# Single substitutions in a minibinder against CopZ

The target is the copper chaperone CopZ.

Target sequence: MRTMKKAVFQMEPFSCPSCVKKIEGALARANGVQKVKVLFHSNKVRVEFDEAIVAANDLQELIEKLGYPVLSLKVA

Starting design, a 73-residue minibinder: SPRLQRAIRRLERQINRLSDQVFRLQAFVMYTEANDPGAGGRRAVRRARRQMRRLTRQANRLERQLDRLEALD

Predicted complex (target, then binder):
């Protein structure tokens, strides 16, 4: 498990509940992603992922390609 | 831990209930702004937006608690 990491993406405020489903669905389908949780009221996205398979920045690009700007990223 | 998982699920349900209330108020606001733009409608919208802010603050506090519990998992 030395390659499993957690990322927290700080998001611009979410405007609609459908954003949750779109972001969670897209991230859950990405290779190397194990868990996804969108914190709608805190404007955060949490992802558990395998760093050997996917980089946190690739996940950020995925979120932004869906149309949801990411303000900052923390990886632990 | 089964106790931690039960607490997480309970908290998720509470947050979902608050979210549903906020979104119903948002729908009321959108409808009222489109269909009752006078002073009465504006007052109703202000009241709904205040309630939305209160519920959103409560949901945010619960989300922070959820975040702490999931860190223990």
């Amino acid at each position: 498990m030395r390659t499993m990491k957690k990322a927290v993406f700080q998001m611009e405020p979410f405007s609609c509940p459908s954003c949750v489903k779109k972001i969670e669905g897209a991230l859950a389908r990405a290779n190397g992603v194990q868990k996804v949780k969108v914190l709608f009221h805190s404007n955060k996205v949490r992802v558990e992922f395998d760093e050997a398979i996917v980089a946190a920045n690739d996940l950020q690009e995925l979120i932004e390609k869906l149309g949801y700007p990411v303000l900052s990223l923390k990886v632990a | 831990s089964p106790r931690l998982q039960r607490a997480i699920r309970r908290l998720e349900r509470q947050i979902n209930r608050l979210s549903d209330q906020v979104f119903r108020l948002q729908a009321f606001v959108m409808y009222t702004e489109a269909n009752d733009p006078g002073a009465g409608g504006r007052r109703a919208v202000r009241r709904a937006r205040r309630q939305m802010r209160r519920l959103t603050r409560q949901a945010n506090r619960l989300e922070r608690q959820l975040d702490r519990l999931e860190a223990l998992d």

All structures and outcomes described here are computational predictions of the binding interface, not measurements.

## 1. N16D

N16 lies in the binder's first helix and has no contacts that can be assigned, because the starting design cannot be placed reliably on CopZ. The N16D mutant is predicted to bind more tightly and becomes the running best. D16 forms a salt bridge with K37 on a target strand. A negative charge facing this lysine probably helps locate the helix.

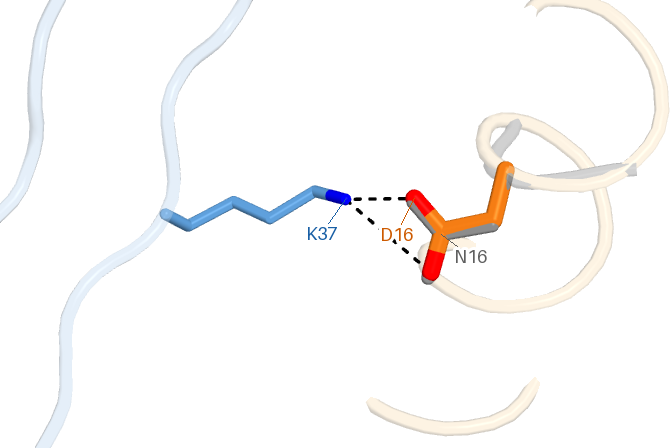
N16D near target K37, with the old binder laid onto the new pose, the old side chain in gray, the new one in orange and target residues in blue. The close-ups each come from a single predicted structure, whose polar contacts are dashed; a bond that most other predictions lack is treated as absent in the text.

## 2. A27V

A27, further along the first helix, has no consistent contact with CopZ. With valine here, the design is expected to be a much stronger binder, and the substitution is carried forward.

V27 rests against P17 in a target helix, and the binder repositions. Its E12 exchanges a salt bridge to target K35 for one to K6, coming near the like-charged E48. Binder D16 now lies against K37 without the salt bridge, and binder E63 leaves target L39. The larger nonpolar side chain likely reaches a surface that alanine cannot, although the rearrangement may also contribute.

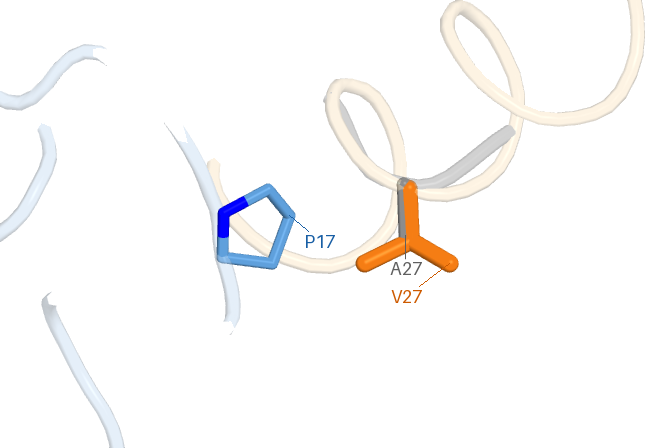
A27V beside target P17, with the old binder laid onto the new pose.

## 3. D67E

D67, in the binder's second helix, forms a salt bridge with target K74. The D67E mutant is predicted to bind far more weakly, and the running best stands. It has no reliable placement on the target, so the cause cannot be traced to a contact. Keeping the charge while adding a methylene group is evidently not a safe exchange here.

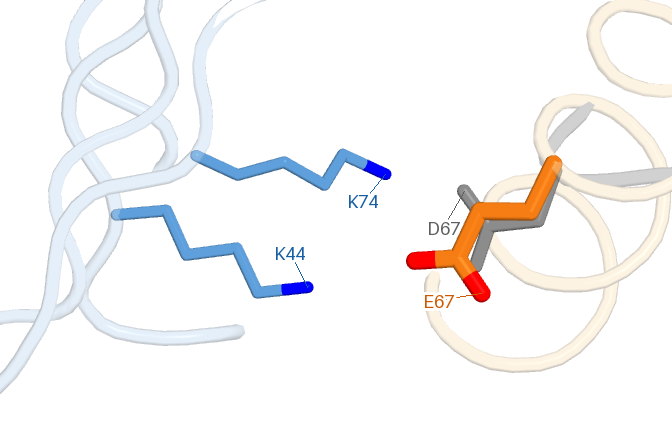
D67E laid onto the earlier design's pose, with target K44 and K74.

## 4. E12L

E12, in the first helix, pairs with target K6, leans against R46 and sits near the negative charge of E48. Leucine at this position gives what is expected to be a far weaker binder and is not retained. The model no longer settles on a trustworthy arrangement. Leucine cannot form the salt bridge, but with no contacts to inspect, that loss cannot be identified as the cause.

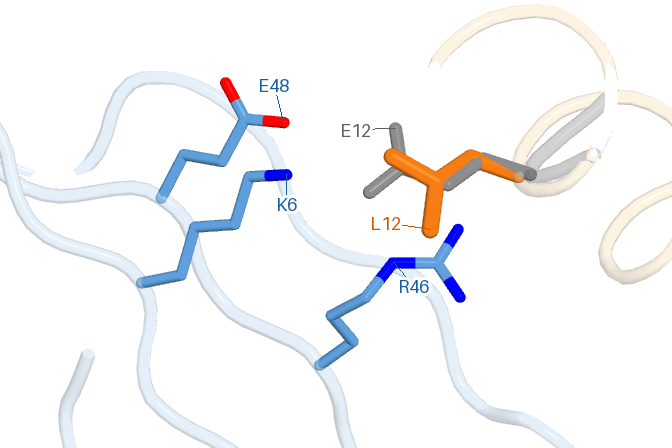
E12L laid onto the earlier design's pose, with target K6, R46 and E48.

## 5. S19D

S19, midway along the first helix, touches target L39 and H41 and hydrogen-bonds to H41 and the backbone of F40. The S19D mutant is predicted to bind more tightly and replaces the running best.

D19 keeps these interactions and adds a salt bridge to K37, a hydrogen bond to the H41 backbone and close contact with K37 and F40. Elsewhere, binder E63 stops resting against H41. The carboxylate probably suits this site because it can accept hydrogen bonds from the target loop while pairing with the nearby lysine.

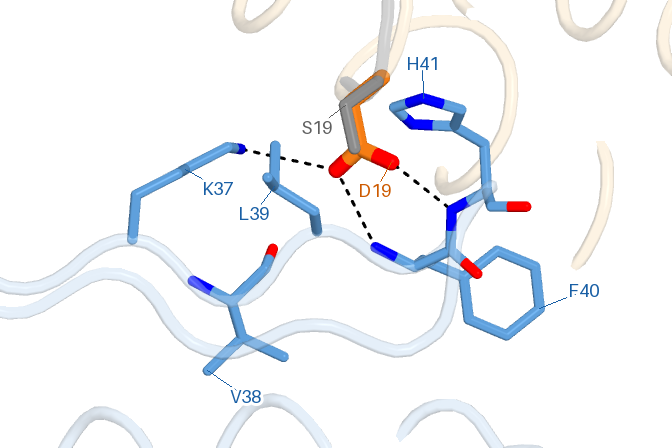
S19D with target K37, V38, L39, F40 and H41.

## 6. A59E

A59, in the second helix, sits against target H41. Glutamate leaves predicted binding about the same, so alanine stays.

E59 still touches H41 and hydrogen-bonds to target S42. Binder D19 gains a hydrogen bond to the S42 backbone, N60 gains one to H41, and E63 moves against S42. Binder E12 is also no longer close to target E48. However, D19 loses its contact and salt bridge with K37, which may offset these gains.

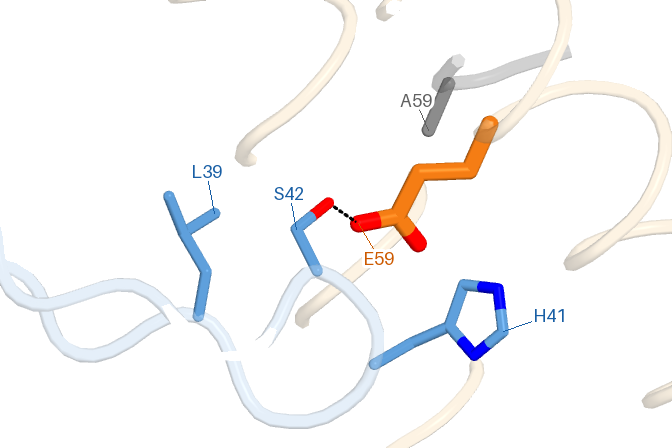
A59E with target L39, H41 and S42.

## 7. F23L

F23, in the first helix, covers target P17, V20 and F40 and also touches K21. The F23L mutant is expected to bind about as well as the running best and is not adopted. L23 maintains contact with P17, V20 and F40 but not K21. This suggests that covering the nonpolar patch matters more than having an aromatic ring.

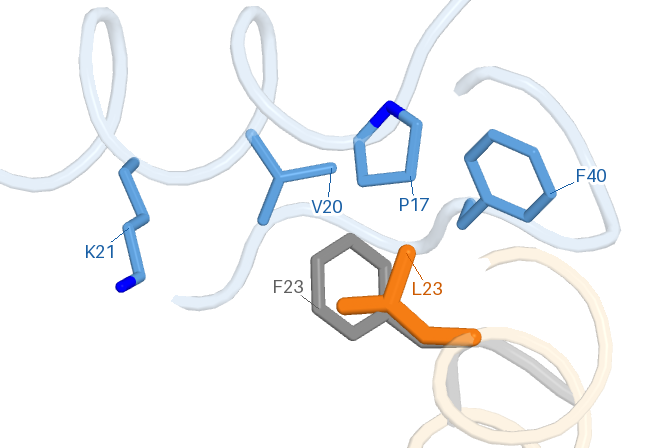
F23L with target P17, V20, K21 and F40.

## 8. N60Q

N60, in the second helix, only grazes target H41 and S42. Predicted binding is essentially unchanged by glutamine, and the running best is kept. Q60 makes no lasting contact with CopZ, consistent with a peripheral position that has little to lose.

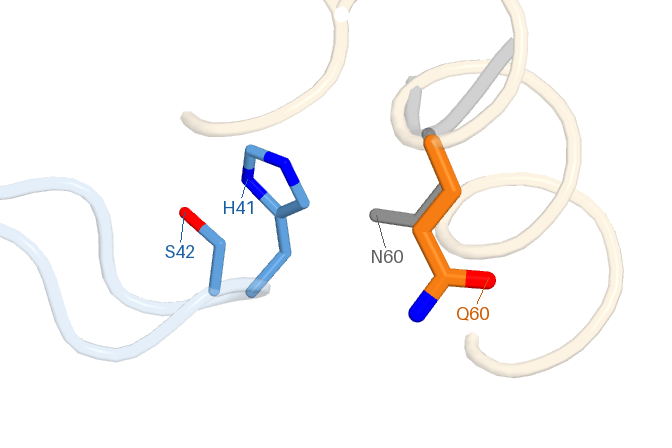
N60Q near target H41 and S42.

## 9. D20E

D20, in the first helix, forms a salt bridge with target K37. The D20E mutant is expected to be a weaker binder and is set aside. E20 forms the same salt bridge, so the contacts do not explain the decline. The longer, more flexible side chain may hold its charge in a less favorable position.

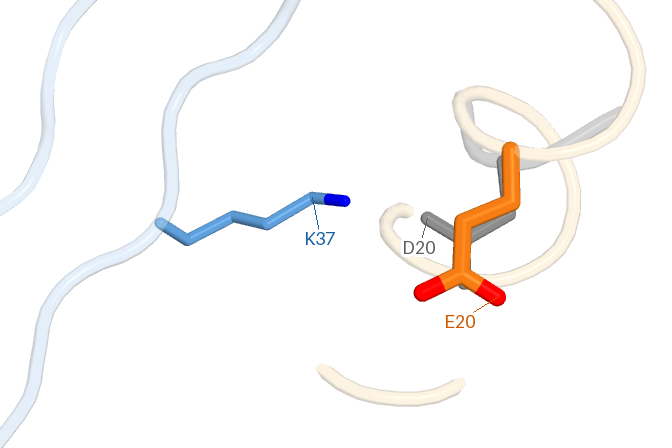
D20E beside target K37.

## 10. A59N

This mutant returns to A59, whose methyl group rests against target H41. With asparagine, the design is predicted to bind much more weakly, and alanine again stays.

N59 loses the H41 contact and only brushes S42. Binder D19 also loses its salt bridge with K37 and its close fit against K37 and F40. Size or polarity alone is an unlikely cause, since glutamate is tolerated. Both substitutions separate D19 from K37, but asparagine appears to offer no compensating hydrogen bonds.

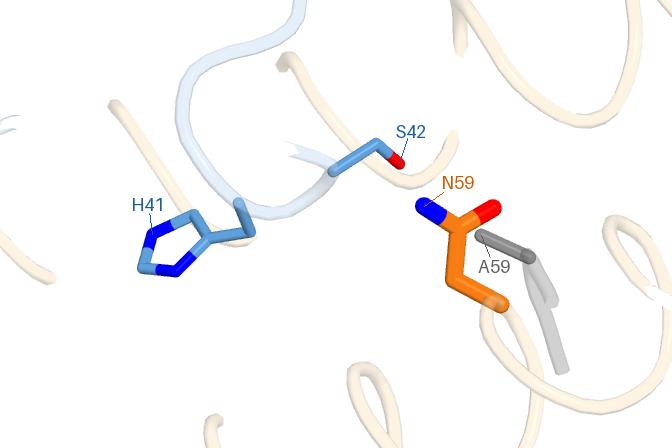
A59N with target H41 and S42.

## 11. E12V

Valine replaces binder E12, which pairs with target K6 and lies beside R46 and E48. The mutant is expected to be a comparable binder and does not displace the running best. V12 makes only slight contact with R46, and binder E70 also loses its salt bridge to K6. Relief of repulsion from E48 may balance these losses. The E12 salt bridge thus appears dispensable in this design.

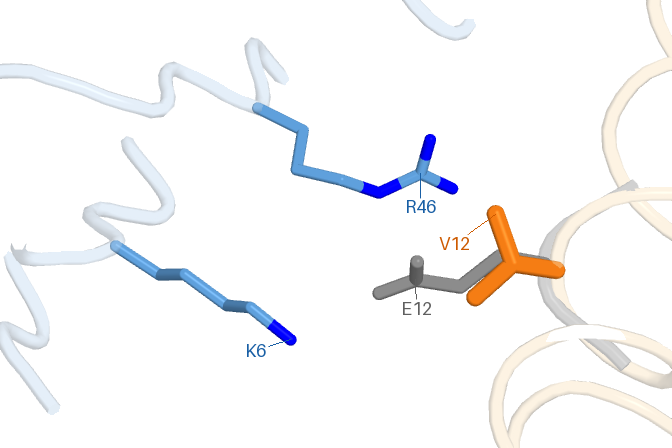
E12V with target K6 and R46.

## 12. E12I

Isoleucine is next to replace binder E12 and its contacts with target K6 and R46. Predicted binding again changes little, and glutamate is retained. I12 touches both residues only lightly. Valine and isoleucine, both branched at the beta carbon, are therefore tolerated where leucine was not. The contacts do not account for this difference, and leucine was tested before S19D was added.

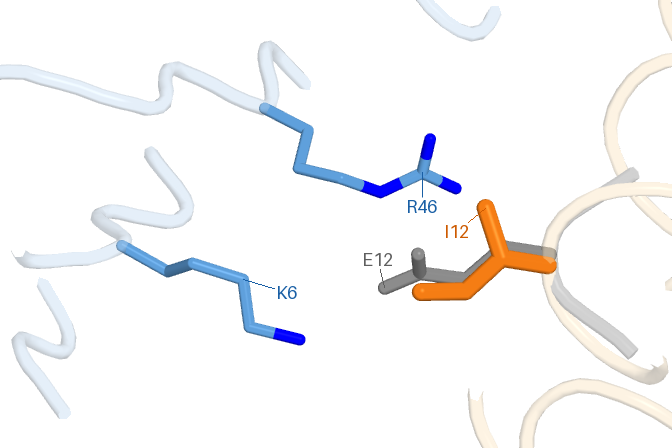
E12I with target K6 and R46.

## 13. F23W

Binder F23, lying across target P17, V20, K21 and F40, is enlarged to tryptophan. The mutant is predicted to bind about as tightly as the running best, which remains in place. W23 keeps all these contacts and hydrogen-bonds to the P17 backbone. As with leucine, coverage of the patch seems sufficient, and the added bond brings no clear benefit.

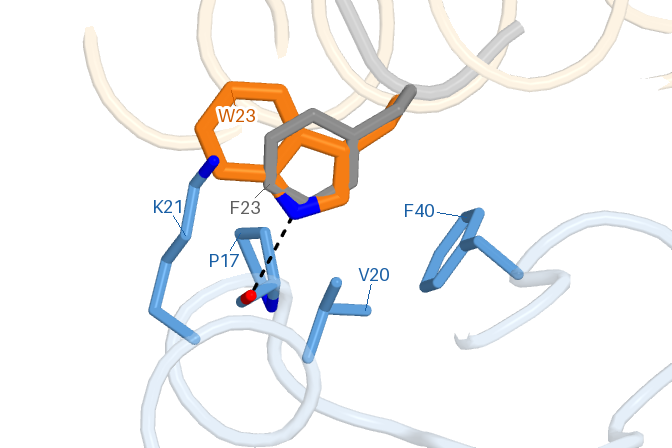
F23W with target P17, V20, K21 and F40.

## 14. I15T

I15, in the first helix, makes marginal contact with target L39, H41 and R46. Threonine has no appreciable effect on predicted binding and is not carried forward. T15 still skims L39 and H41, while binder E63 loses its salt bridge with target K44. Position 15 probably buries too little target surface for its polarity to matter much.

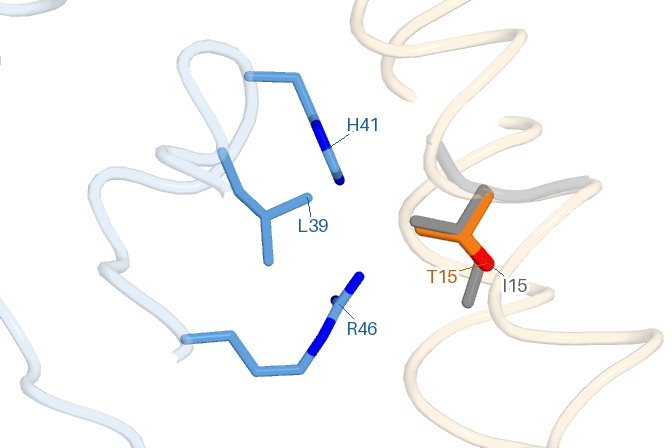
I15T with target L39, H41 and R46.

## 15. D19T

Binder D19 pairs with target K37, fits against L39, F40 and H41, and hydrogen-bonds to H41 and the loop backbone. The D19T mutant is expected to be a far weaker binder, so aspartate stays.

T19 keeps only a hydrogen bond to H41, and the binder moves. Its E12 leaves target K6, R46 and E48 for K35, its D16 pairs with K37, and its E63 returns to L39, much as before A27V. Threonine lacks aspartate's charge, and its branch may obstruct the backbone hydrogen bonding that even serine achieves.

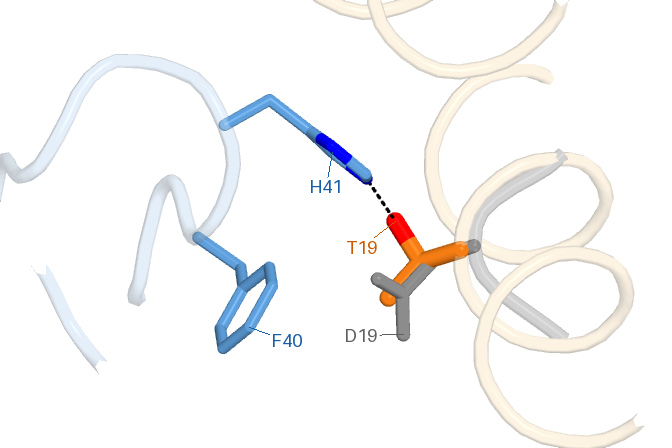
D19T with target F40 and H41, with the old binder laid onto the new pose.

## 16. D20G

Glycine removes the side chain of binder D20, a salt-bridge partner of target K37. This mutant is predicted to bind more weakly and is not kept.

G20 has no persistent target contact. Binder D16 switches its salt bridge from R46 to K37, E12 leaves K6 and R46 for K35, and I15 settles against L39. The lost charge and glycine's low helix propensity may both contribute. Together with D20E, this suggests that both charge and length matter here.

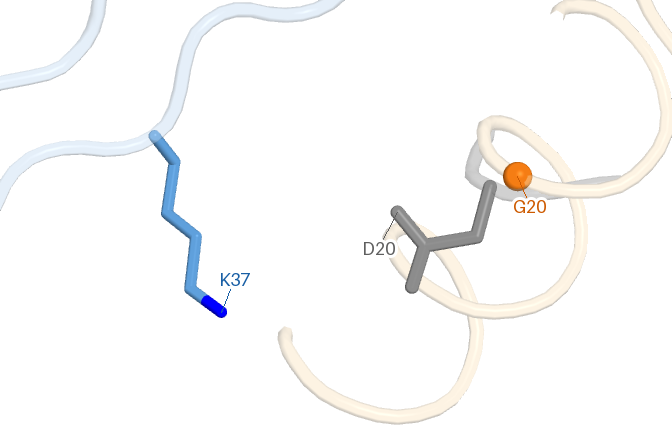
D20G beside target K37.

## Final design and what the predictions favor

The best design overall is N16D+S19D+A27V, from mutant 5. It has a confidently modelled interface and is predicted to bind far more tightly than the starting design.

Final sequence: SPRLQRAIRRLERQIDRLDDQVFRLQVFVMYTEANDPGAGGRRAVRRARRQMRRLTRQANRLERQLDRLEALD

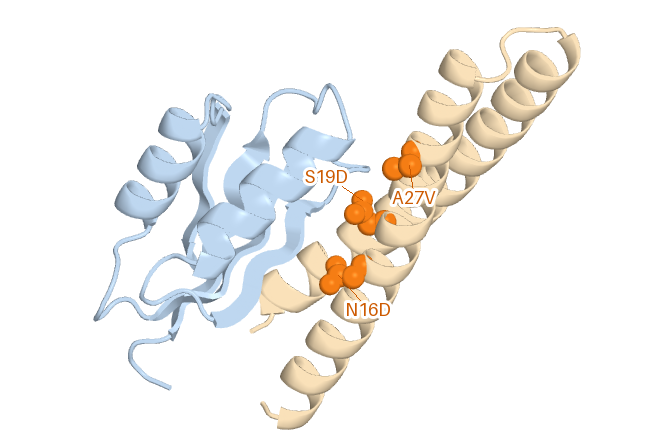
The final complex, with the target in pale blue, the binder in pale orange and side chains that differ from the start as orange spheres.

The predictions favor short acidic side chains on the binder's first helix, facing the target's basic strand residues. Binder D16 touches K37 and pairs with R46, D20 pairs with K37, and D19 links K37 to the F40 and H41 loop.

They also favor nonpolar cover over target P17, V20 and F40. Valine is preferred to alanine at binder position 27, while phenylalanine, leucine and tryptophan all serve at 23. Binder V22, Q26 and M30 extend this surface but were not varied.

On the second helix, binder T56 and A59 meet target H41, E63 engages H41, S42 and K44, and E70 pairs with K6. Of these, only position 59 was varied, and it accepts alanine or glutamate. Binder positions 15 and 60 tolerate the substitutions tried, as does 12 for valine and isoleucine.

The predictions disfavor threonine at binder position 19, glycine at 20, asparagine at 59 and, in the earlier design where it was tried, leucine at 12. They also argue against lengthening aspartate to glutamate at 20 or 67, even though the charge is preserved.